# Side-chain replacements in a minibinder against a DUF255 domain-containing protein

The target was a DUF255 domain-containing protein from Campylobacterales.

Target sequence: MIKHLLLISVFFSFACAGHIHWYGSYSNAFKTAQKEHKPMMVLLVKKECRPCSDMIRKYFMDQPYVDLLDQKVVSVIVVSGGRASYPIELFYSTIFPTLFFVDSQNESFLTEPFYGTIDGNRLQNEIGRILSLEQ

Starting binder sequence: NPEPSFEEYADVFEFFVDMLIDLGYSEEQIESFLNSFMDVFNEDVKKQIKKLVKKKIKKFKKALQ

Backbone model:
């Protein structure tokens, strides 16, 4: 009985959990963000990066802010050394992951980047501030 | 204007597929998760994405043997 409850709980968490709808193309995300007058969240990762996937699991799945963030912000993953182009000089970092919040009209940073292991309290506070600017 | 291409999204799909495999999700669950991106792709790109997912899952299953 306990094994079935644990399996059901894990399965329902994935099936029922909110998550960010990530763009895979920076140009498409940028165009959408400009059209919809939304800021962008840009997550810089590299291939085979456990800290990158850990960050997505911890902060962008099953968090109270995820649904509102996904509604108000256009989110994109860019892969360092990948096939797709993005503004490499703008979203430059030697630390993975790195998270950027960007004004879609001029590509200026709305906050200092989040490098590596993220302070969850800082992230939630900055998300709250950025979402209030969308008034 | 340009339609999204497989090359633009391939690395991000590989990243997510690797993450979901590591989390223990089934092929069906991985395909369901990725479906949120499928509406922007033509049928050729959708076929390539599905082929990538099946290849990754097959490779993972072989490594467990």
């Amino acid at each position: 009985m306990i094994k079935h409850l644990l399996l059901i709980s894990v399965f329902f968490s994935f099936a029922c959990a909110g998550h960010i709808h990530w763009y895979g193309s920076y140009s498409n995300a940028f165009k959408t963000a400009q059209k919809e007058h939304k800021p962008m969240m840009v997550l810089l990762v590299k291939k085979e990066c456990r800290p990158c996937s850990d960050m997505i699991r911890k902060y962008f799945m099953d968090q109270p802010y995820v649904d509102l963030l996904d509604q108000k912000v256009v989110s994109v993953i860019v892969v360092s050394g990948g096939r797709a182009s993005y503004p490499i000089e703008l979203f430059y970092s030697t630390i993975f992951p790195t998270l950027f919040f960007v004004d879609s009209q001029n590509e200026s940073f709305l906050t200092e980047p989040f490098y590596g292991t993220i302070d969850g309290n800082r992230l939630q506070n900055e998300i709250g501030r950025i979402l209030s600017l969308e008034q | 204007n340009p339609e999204p291409s497989f090359e633009e999204y391939a690395d991000v799909f590989e990243f997510f597929v690797d993450m979901l495999i590591d989390l223990g999700y089934s092929e069906e669950q991985i395909e369901s998760f990725l479906n949120s991106f499928m509406d922007v792709f033509n049928e050729d790109v959708k076929k390539q994405i599905k082929k990538l997912v099946k290849k990754k899952i097959k490779k993972f299953k072989k490594a467990l043997q």

All structures and binding outcomes here were computed, and none was measured.

## The second helix and adjoining loop

Trial 1 introduced p.Val40Glu into the loop after the binder's second helix, and the variant was predicted to bind more strongly. Val40 had no lasting contact with the target, whereas Glu40 formed a hydrogen bond with target His21. The longer, polar side chain probably helped by offering an acceptor that valine lacked. The replacement was carried into the working design.

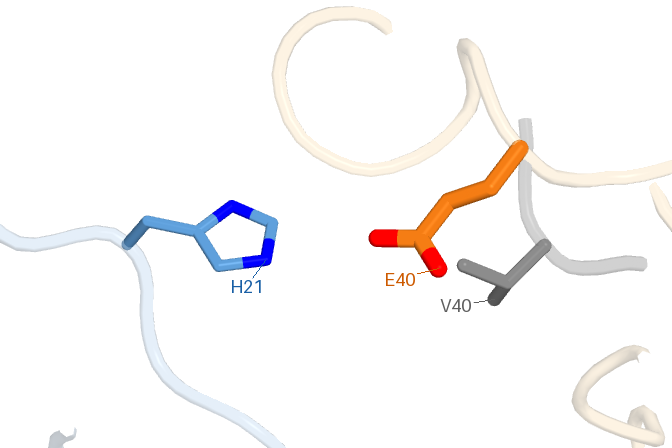
Close-up of p.Val40Glu with target His21, showing the old side chain in gray, the new one in orange and the target in blue. Each close-up shows one of several predicted models, with close polar atoms joined by dashes; the description keeps to bonds found in a majority of the models.

In trial 2, p.Phe33Pro was evaluated in the second helix, and the prediction was unfavorable. Phe33 had rested against target His19, but proline found no steady partner. The binder shifted, separating its Tyr9 from target Tyr23 and its Phe37 from target His21. Loss of the aromatic ring was a likely cause, perhaps compounded by proline's tendency to disrupt helices. Phe33 was retained.

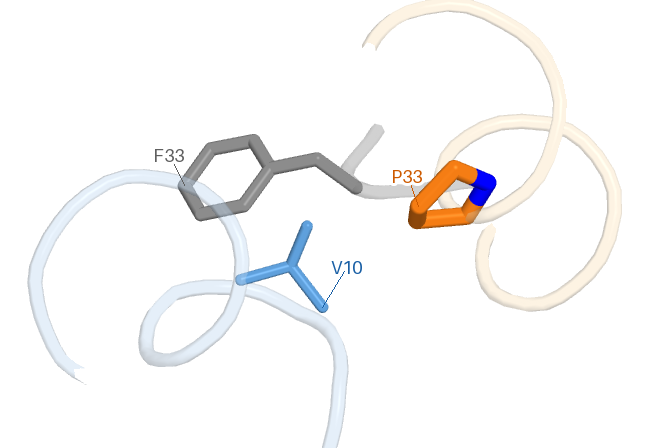
The p.Phe33Pro site with target Val10, the old binder overlaid on the new pose.

In trial 3, the affinity of the loop variant p.Phe37Lys was estimated to be close to that of the working design. Lysine gave up the ring's contacts with target His19 and His21. In the altered pose, binder Ala10 met target Arg83, while binder Tyr9 left target Tyr23. The ring's contacts at this stage may have been dispensable or offset by the rearrangement. The replacement was not adopted.

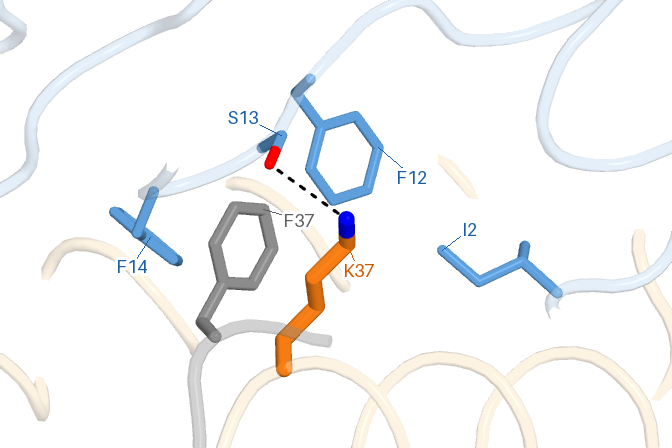
The p.Phe37Lys site with target Ile2, Phe12, Ser13 and Phe14, the old binder overlaid on the new pose.

## The middle of the first helix

Trial 4 tested p.Phe15Lys, which was predicted to leave the binder far less able to bind the target. Phe15 had nestled among target Val45, Cys52, Ser53 and Ile56. The variant could not be placed reliably, so its contacts were unknown. A charged amine was presumably a poor substitute for a hydrophobic ring in this largely nonpolar patch, and Phe15 stayed.

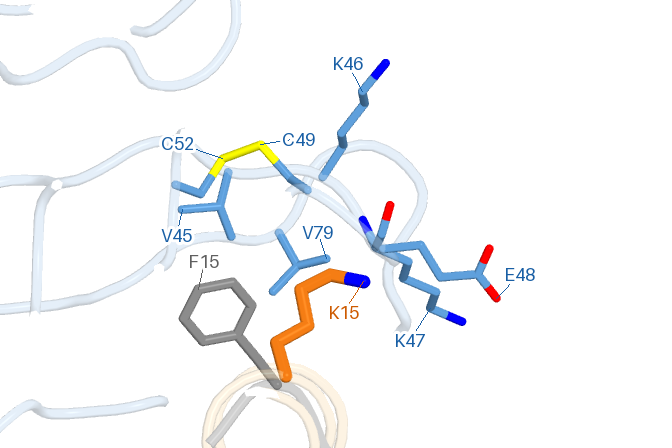
The p.Phe15Lys variant overlaid on the earlier pose, with target residues including Val45, Lys47, Cys52 and Val79.

In trial 5, the p.Glu14Ile variant showed poorer predicted binding. Glu14 had formed a salt bridge with target Arg83, which an uncharged isoleucine could not reproduce. That loss was a plausible explanation, although the variant yielded no dependable pose in which to check it. The working design kept Glu14.

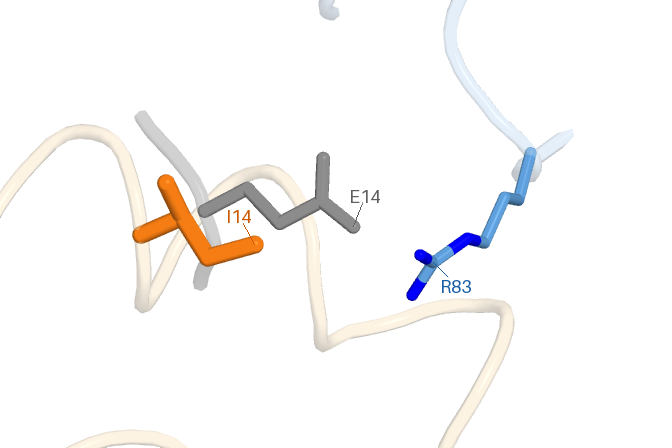
The p.Glu14Ile site with target Arg83.

## Along the helices and the loop

With p.Gln29Glu in the second helix, the variant of trial 6 was predicted to outperform the working design by a wide margin. Neither glutamine nor glutamate held a steady contact with the target in this comparison, so the contacts did not explain the gain. An indirect effect of the added negative charge was possible. Glu29 joined Glu40 in the working design.

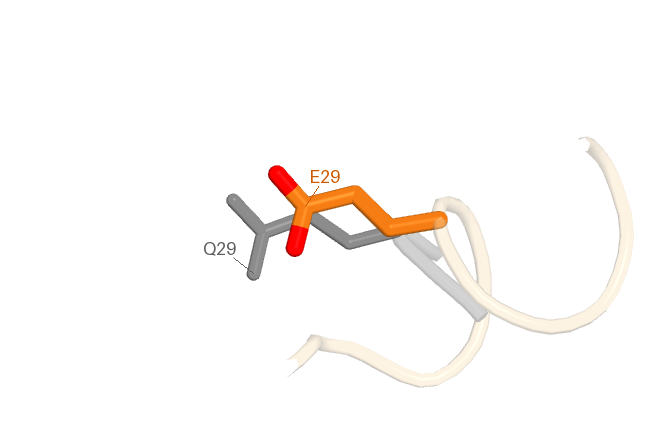
The p.Gln29Glu site, with no target residue near enough to be drawn.

In trial 7, the loop variant p.Phe37His was expected to bind less strongly. Phe37 now only grazed target Trp22, and histidine made no persistent contact. The binder moved, bringing its Ala10 against target Arg83 and its Met19 against target Arg57, but pulling its Phe33 off target His19. The more polar ring may have changed how the binder sat as a whole. Phe37 was kept.

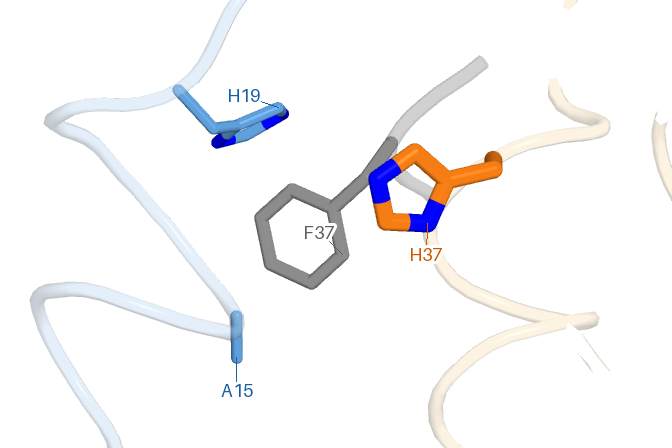
The p.Phe37His site with target Ala15 and His19, the old binder overlaid on the new pose.

Trial 8 evaluated p.Glu8Thr in the first helix, and the computed effect on binding was favorable. Glu8 had only brushed target Ala84, while Thr8 lightly touched target Gly24 and Ser25 as well. A shorter, uncharged side chain may have fitted better beside these small residues, although such faint contacts were weak evidence. Thr8 was carried forward with Glu29 and Glu40.

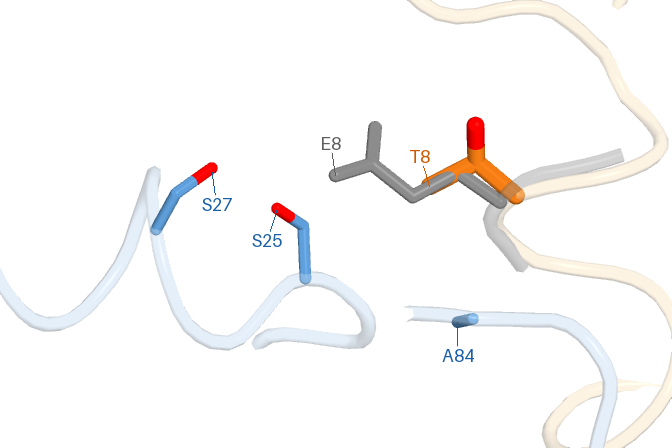
The p.Glu8Thr site with target Ser25, Ser27 and Ala84.

For p.Lys59Glu in trial 9, the estimated affinity was similar to that of the working design. This third-helix position had no stable target contact with either side chain, which probably explained why reversing its charge mattered so little. Lys59 remained.

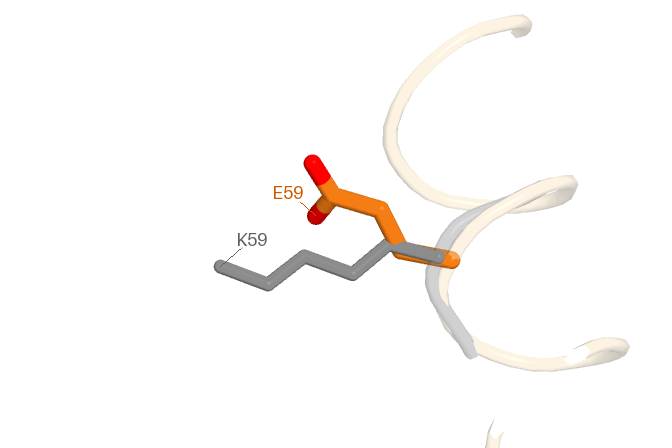
The p.Lys59Glu site, with no target residue near enough to be drawn.

Trial 10 applied p.Phe37His to the updated working design, and it was predicted to leave the binder much less able to bind. Phe37 by then lay along target Trp22, Tyr23 and Gly24, whereas histidine settled against target His19 in a shifted pose. Binder Met38 lost its packing with target His21 and Tyr23 and its backbone hydrogen bond to the backbone of target Trp22. Binder Val12 gained contact with target Gly24, and binder Glu14 paired with target Arg83, apparently without compensating. The penalty may have exceeded that of trial 7 because Phe37 had become more closely engaged. The replacement was discarded.

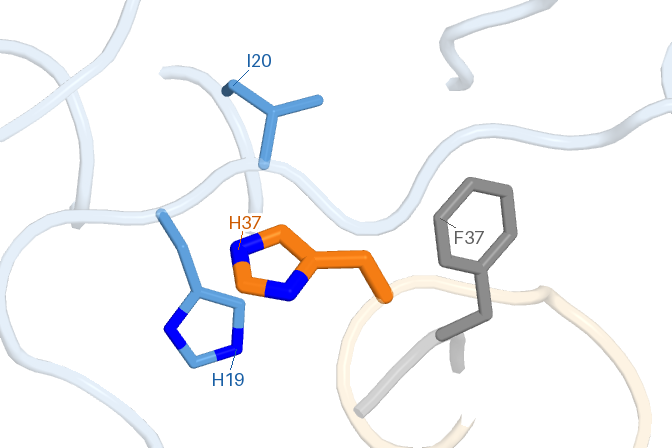
The p.Phe37His site with target His19 and Ile20, the old binder overlaid on the new pose.

In trial 11, the first-helix variant p.Leu23Phe showed essentially unchanged predicted binding. Leu23 had leaned on target Arg57, and phenylalanine kept that contact while also reaching target Ser53. Leucine seemed to supply enough hydrophobic bulk already, and it stayed in the working design.

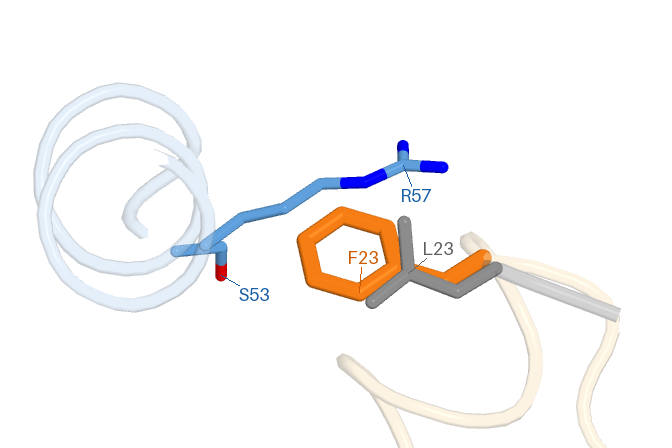
The p.Leu23Phe site with target Ser53 and Arg57.

## The surface facing target His19 to Asn28

When p.Phe37Ile was introduced in trial 12, the working design was predicted to remain the better binder. Isoleucine preserved the contact with target Tyr23 but not those with target Trp22 and Gly24, which were picked up by binder Met38 and Val12, respectively. Hydrophobic character alone appeared insufficient here, perhaps because a branched chain could not cover the same surface as a flat ring. Phe37 was retained.

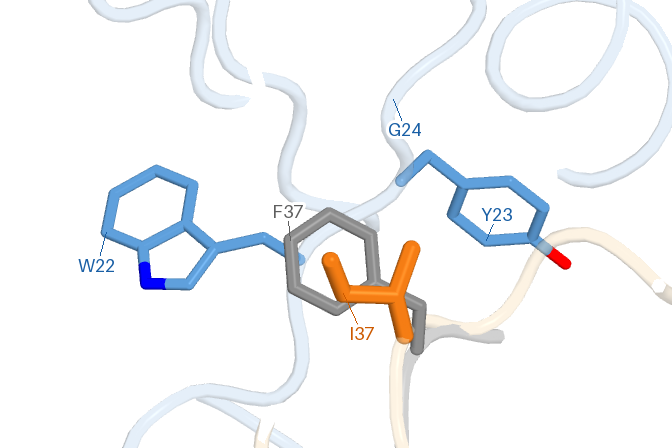
The p.Phe37Ile site with target Trp22, Tyr23 and Gly24.

In trial 13, the second-helix variant p.Phe33Met was predicted to bind far less strongly. Methionine still touched target His19, but the pose changed. Binder Thr8 gained a backbone hydrogen bond with target Ala84, and binder Tyr9 met Ala84 too, while moving its hydrogen bond from target Asn28 to Ser25. Binder Phe16 parted from target Ile56, and binder Met38 from target His21. Together with the proline result, this suggested that the rigid ring helped position the wider interface. Methionine was not adopted.

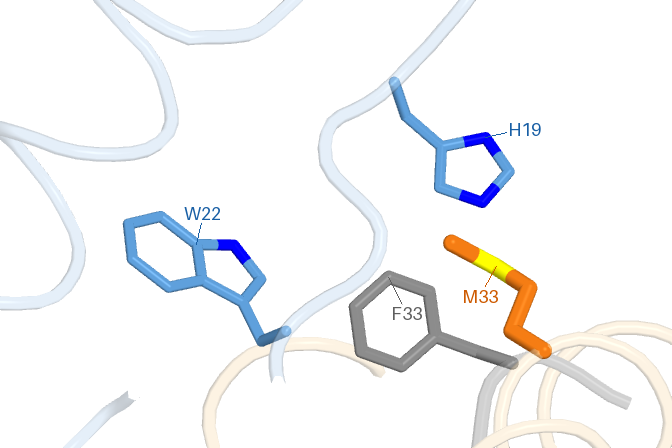
The p.Phe33Met site with target His19 and Trp22.

Trial 14 assessed p.Phe37Val in the loop, and the prediction was strongly unfavorable. Where phenylalanine had covered target Trp22, Tyr23 and Gly24, valine only skimmed Trp22 and Tyr23. Its penalty was larger than that of isoleucine, consistent with a need for both size and nonpolar surface in this pose. The working design was unchanged.

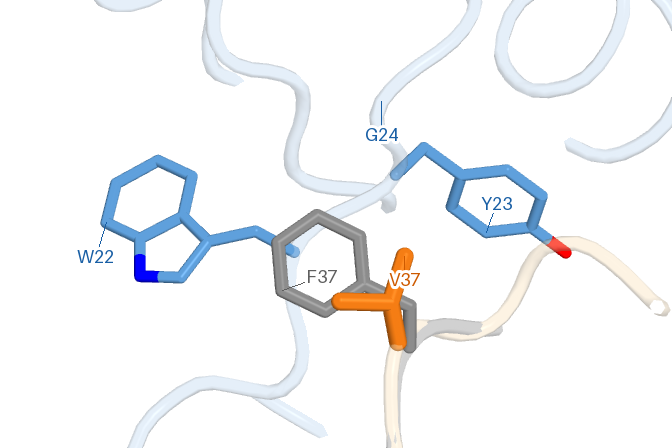
The p.Phe37Val site with target Trp22, Tyr23 and Gly24.

In trial 15, the affinity of the loop variant p.Asp39Ser was estimated to be far below that of the working design. Asp39 had rested on target Tyr23 and formed hydrogen bonds with target Asn28 and the backbone of target Gly24 and Ser25. Serine sustained none of these. Binder Phe37 also lost target Tyr23, and binder Met38 lost both target His21 and its backbone bond to target Trp22. A short hydroxyl side chain probably could not secure the loop as the carboxylate had, and Asp39 was kept.

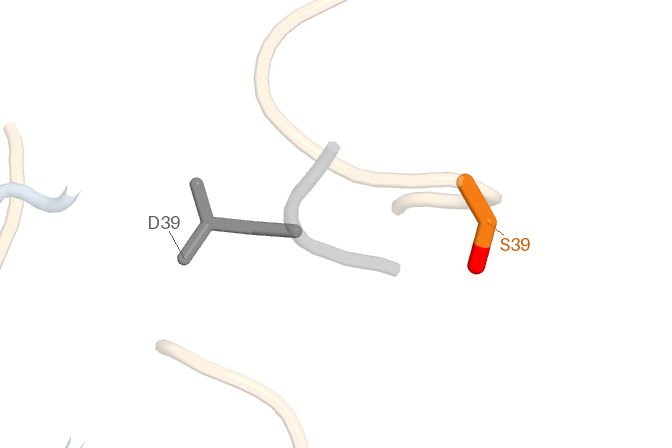
The p.Asp39Ser site, the old binder overlaid on the new pose, with no target residue near enough to be drawn.

The replacement in trial 16, p.Asp39Met, was expected to leave the binder far less capable of binding. Methionine made only glancing contact with target Asn28 in place of the aspartate's hydrogen bonds. Elsewhere, binder Tyr9, Phe15 and Phe37 lost their interactions with target Asn28, Ile77 and Gly24, respectively. Added length and hydrophobicity seemed no substitute for strong hydrogen-bond acceptors, and the variant was set aside.

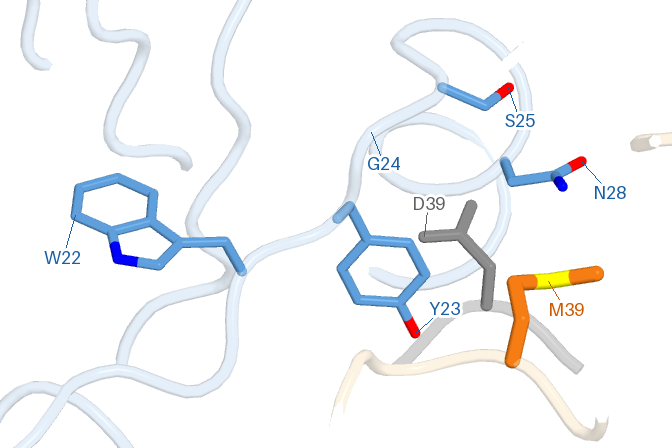
The p.Asp39Met site with target Trp22, Tyr23, Gly24, Ser25 and Asn28.

In trial 17, the p.Asp39His variant showed much poorer modelled binding. Histidine lost the aspartate's contacts and merely brushed target His21. Binder Phe37 left target Tyr23 and Gly24 for His19, and binder Met38 lost target His21. Although capable of hydrogen bonding, the ring presumably lacked the shape and charge that suited aspartate to the target backbone. Asp39 again stayed.

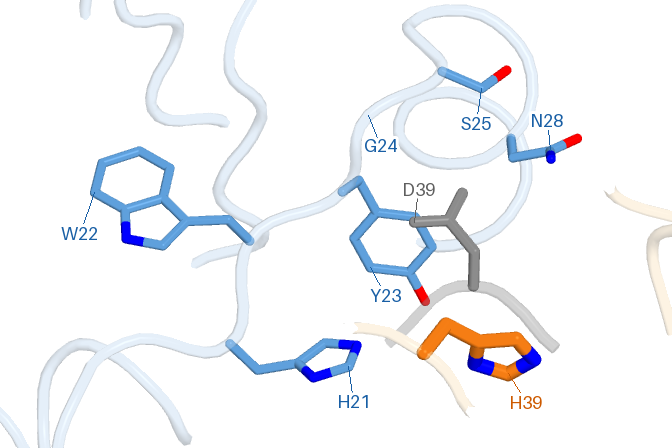
The p.Asp39His site with target His21 through Ser25 and Asn28.

## The margins of the interface

With p.Glu7Trp in the first helix, the variant of trial 18 was predicted to roughly match the working design. Glu7 had scarcely reached target Arg83, whereas tryptophan lay against it. Aromatic rings can pair well with arginine, but any benefit may have been balanced by removing a negative charge near that residue. The replacement was not carried forward.

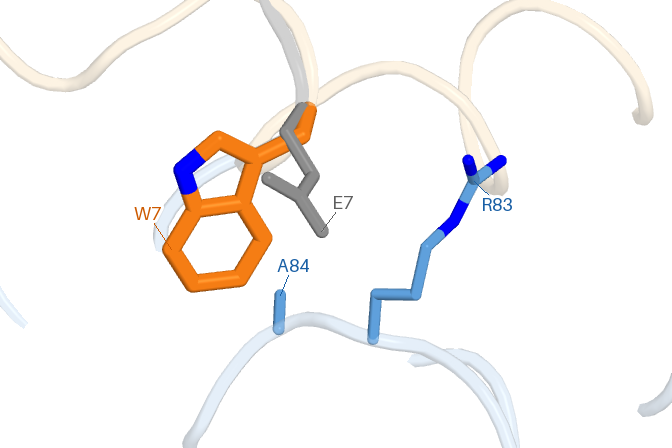
The p.Glu7Trp site with target Arg83 and Ala84.

In trial 19, the second-helix variant p.Ser32Met was predicted to bind about as strongly as the working design. Neither residue engaged the target consistently, so the larger nonpolar side chain apparently found nothing useful to cover. Ser32 was retained.

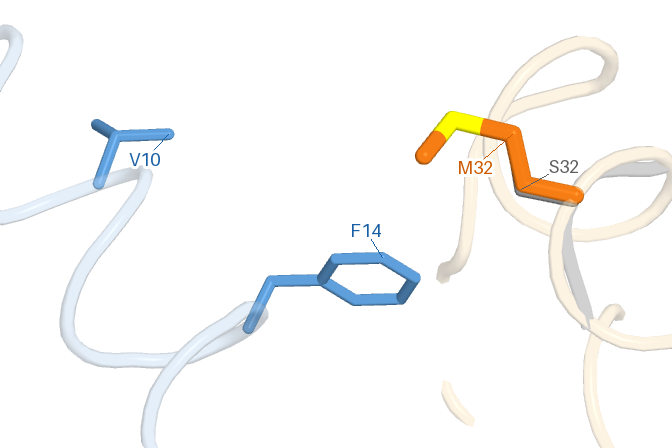
The p.Ser32Met site with target Val10 and Phe14.

## The interface as a whole

The best design carried p.Glu8Thr, p.Gln29Glu and p.Val40Glu. It was predicted to bind far better than the starting binder, and its interface was modelled with confidence.

Final binder sequence: NPEPSFETYADVFEFFVDMLIDLGYSEEEIESFLNSFMDEFNEDVKKQIKKLVKKKIKKFKKALQ

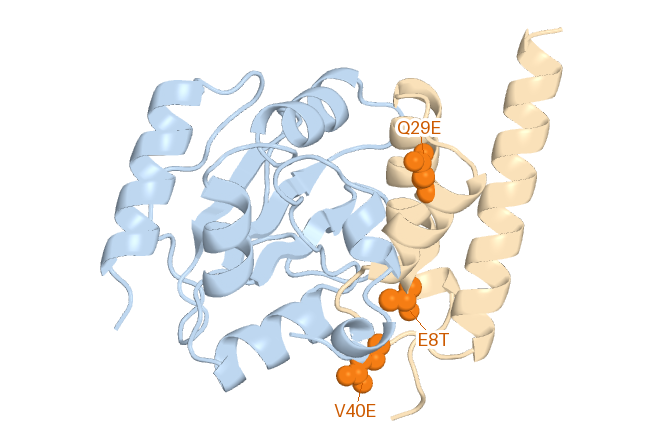
The whole final complex, with the target in pale blue, the binder in pale orange and the side chains that differ from the start as orange spheres.

On the binder's first helix, the predictions favored a hydrophobic face bordered by acidic residues. Binder Phe15 sat among target Val45, Cys52, Ser53, Ile56 and Ile77, with binder Val12, Phe16, Met19 and Leu23 extending the nonpolar surface. Binder Asp11 formed salt bridges with target Lys47 and Arg83, and binder Tyr9 hydrogen-bonded to target Asn28, although neither position was varied. Glutamate was preferred to isoleucine at binder position 14 when tested, even though its salt bridge was absent from the final model.

Across target His19 to Asn28, the predictions favored phenylalanine at binder positions 33 and 37 and aspartate at 39, with binder Met38 pairing its backbone with that of target Trp22. They also favored Thr8, Glu29 and Glu40 in the binder. None of these replacements was among the final steady contacts, so their benefit may have been indirect.

Extra bulk at binder positions 7, 23 and 32 and charge reversal at 59 brought no predicted gain. The changes to avoid were lysine at 15, loss of the ring at 33, loss of the carboxylate at 39, and a smaller or more polar residue at 37 once it lay along target Trp22 to Gly24. Overall, the predictions favored aromatic packing on both target patches, with a compact carboxylate holding the binder's loop against the target backbone.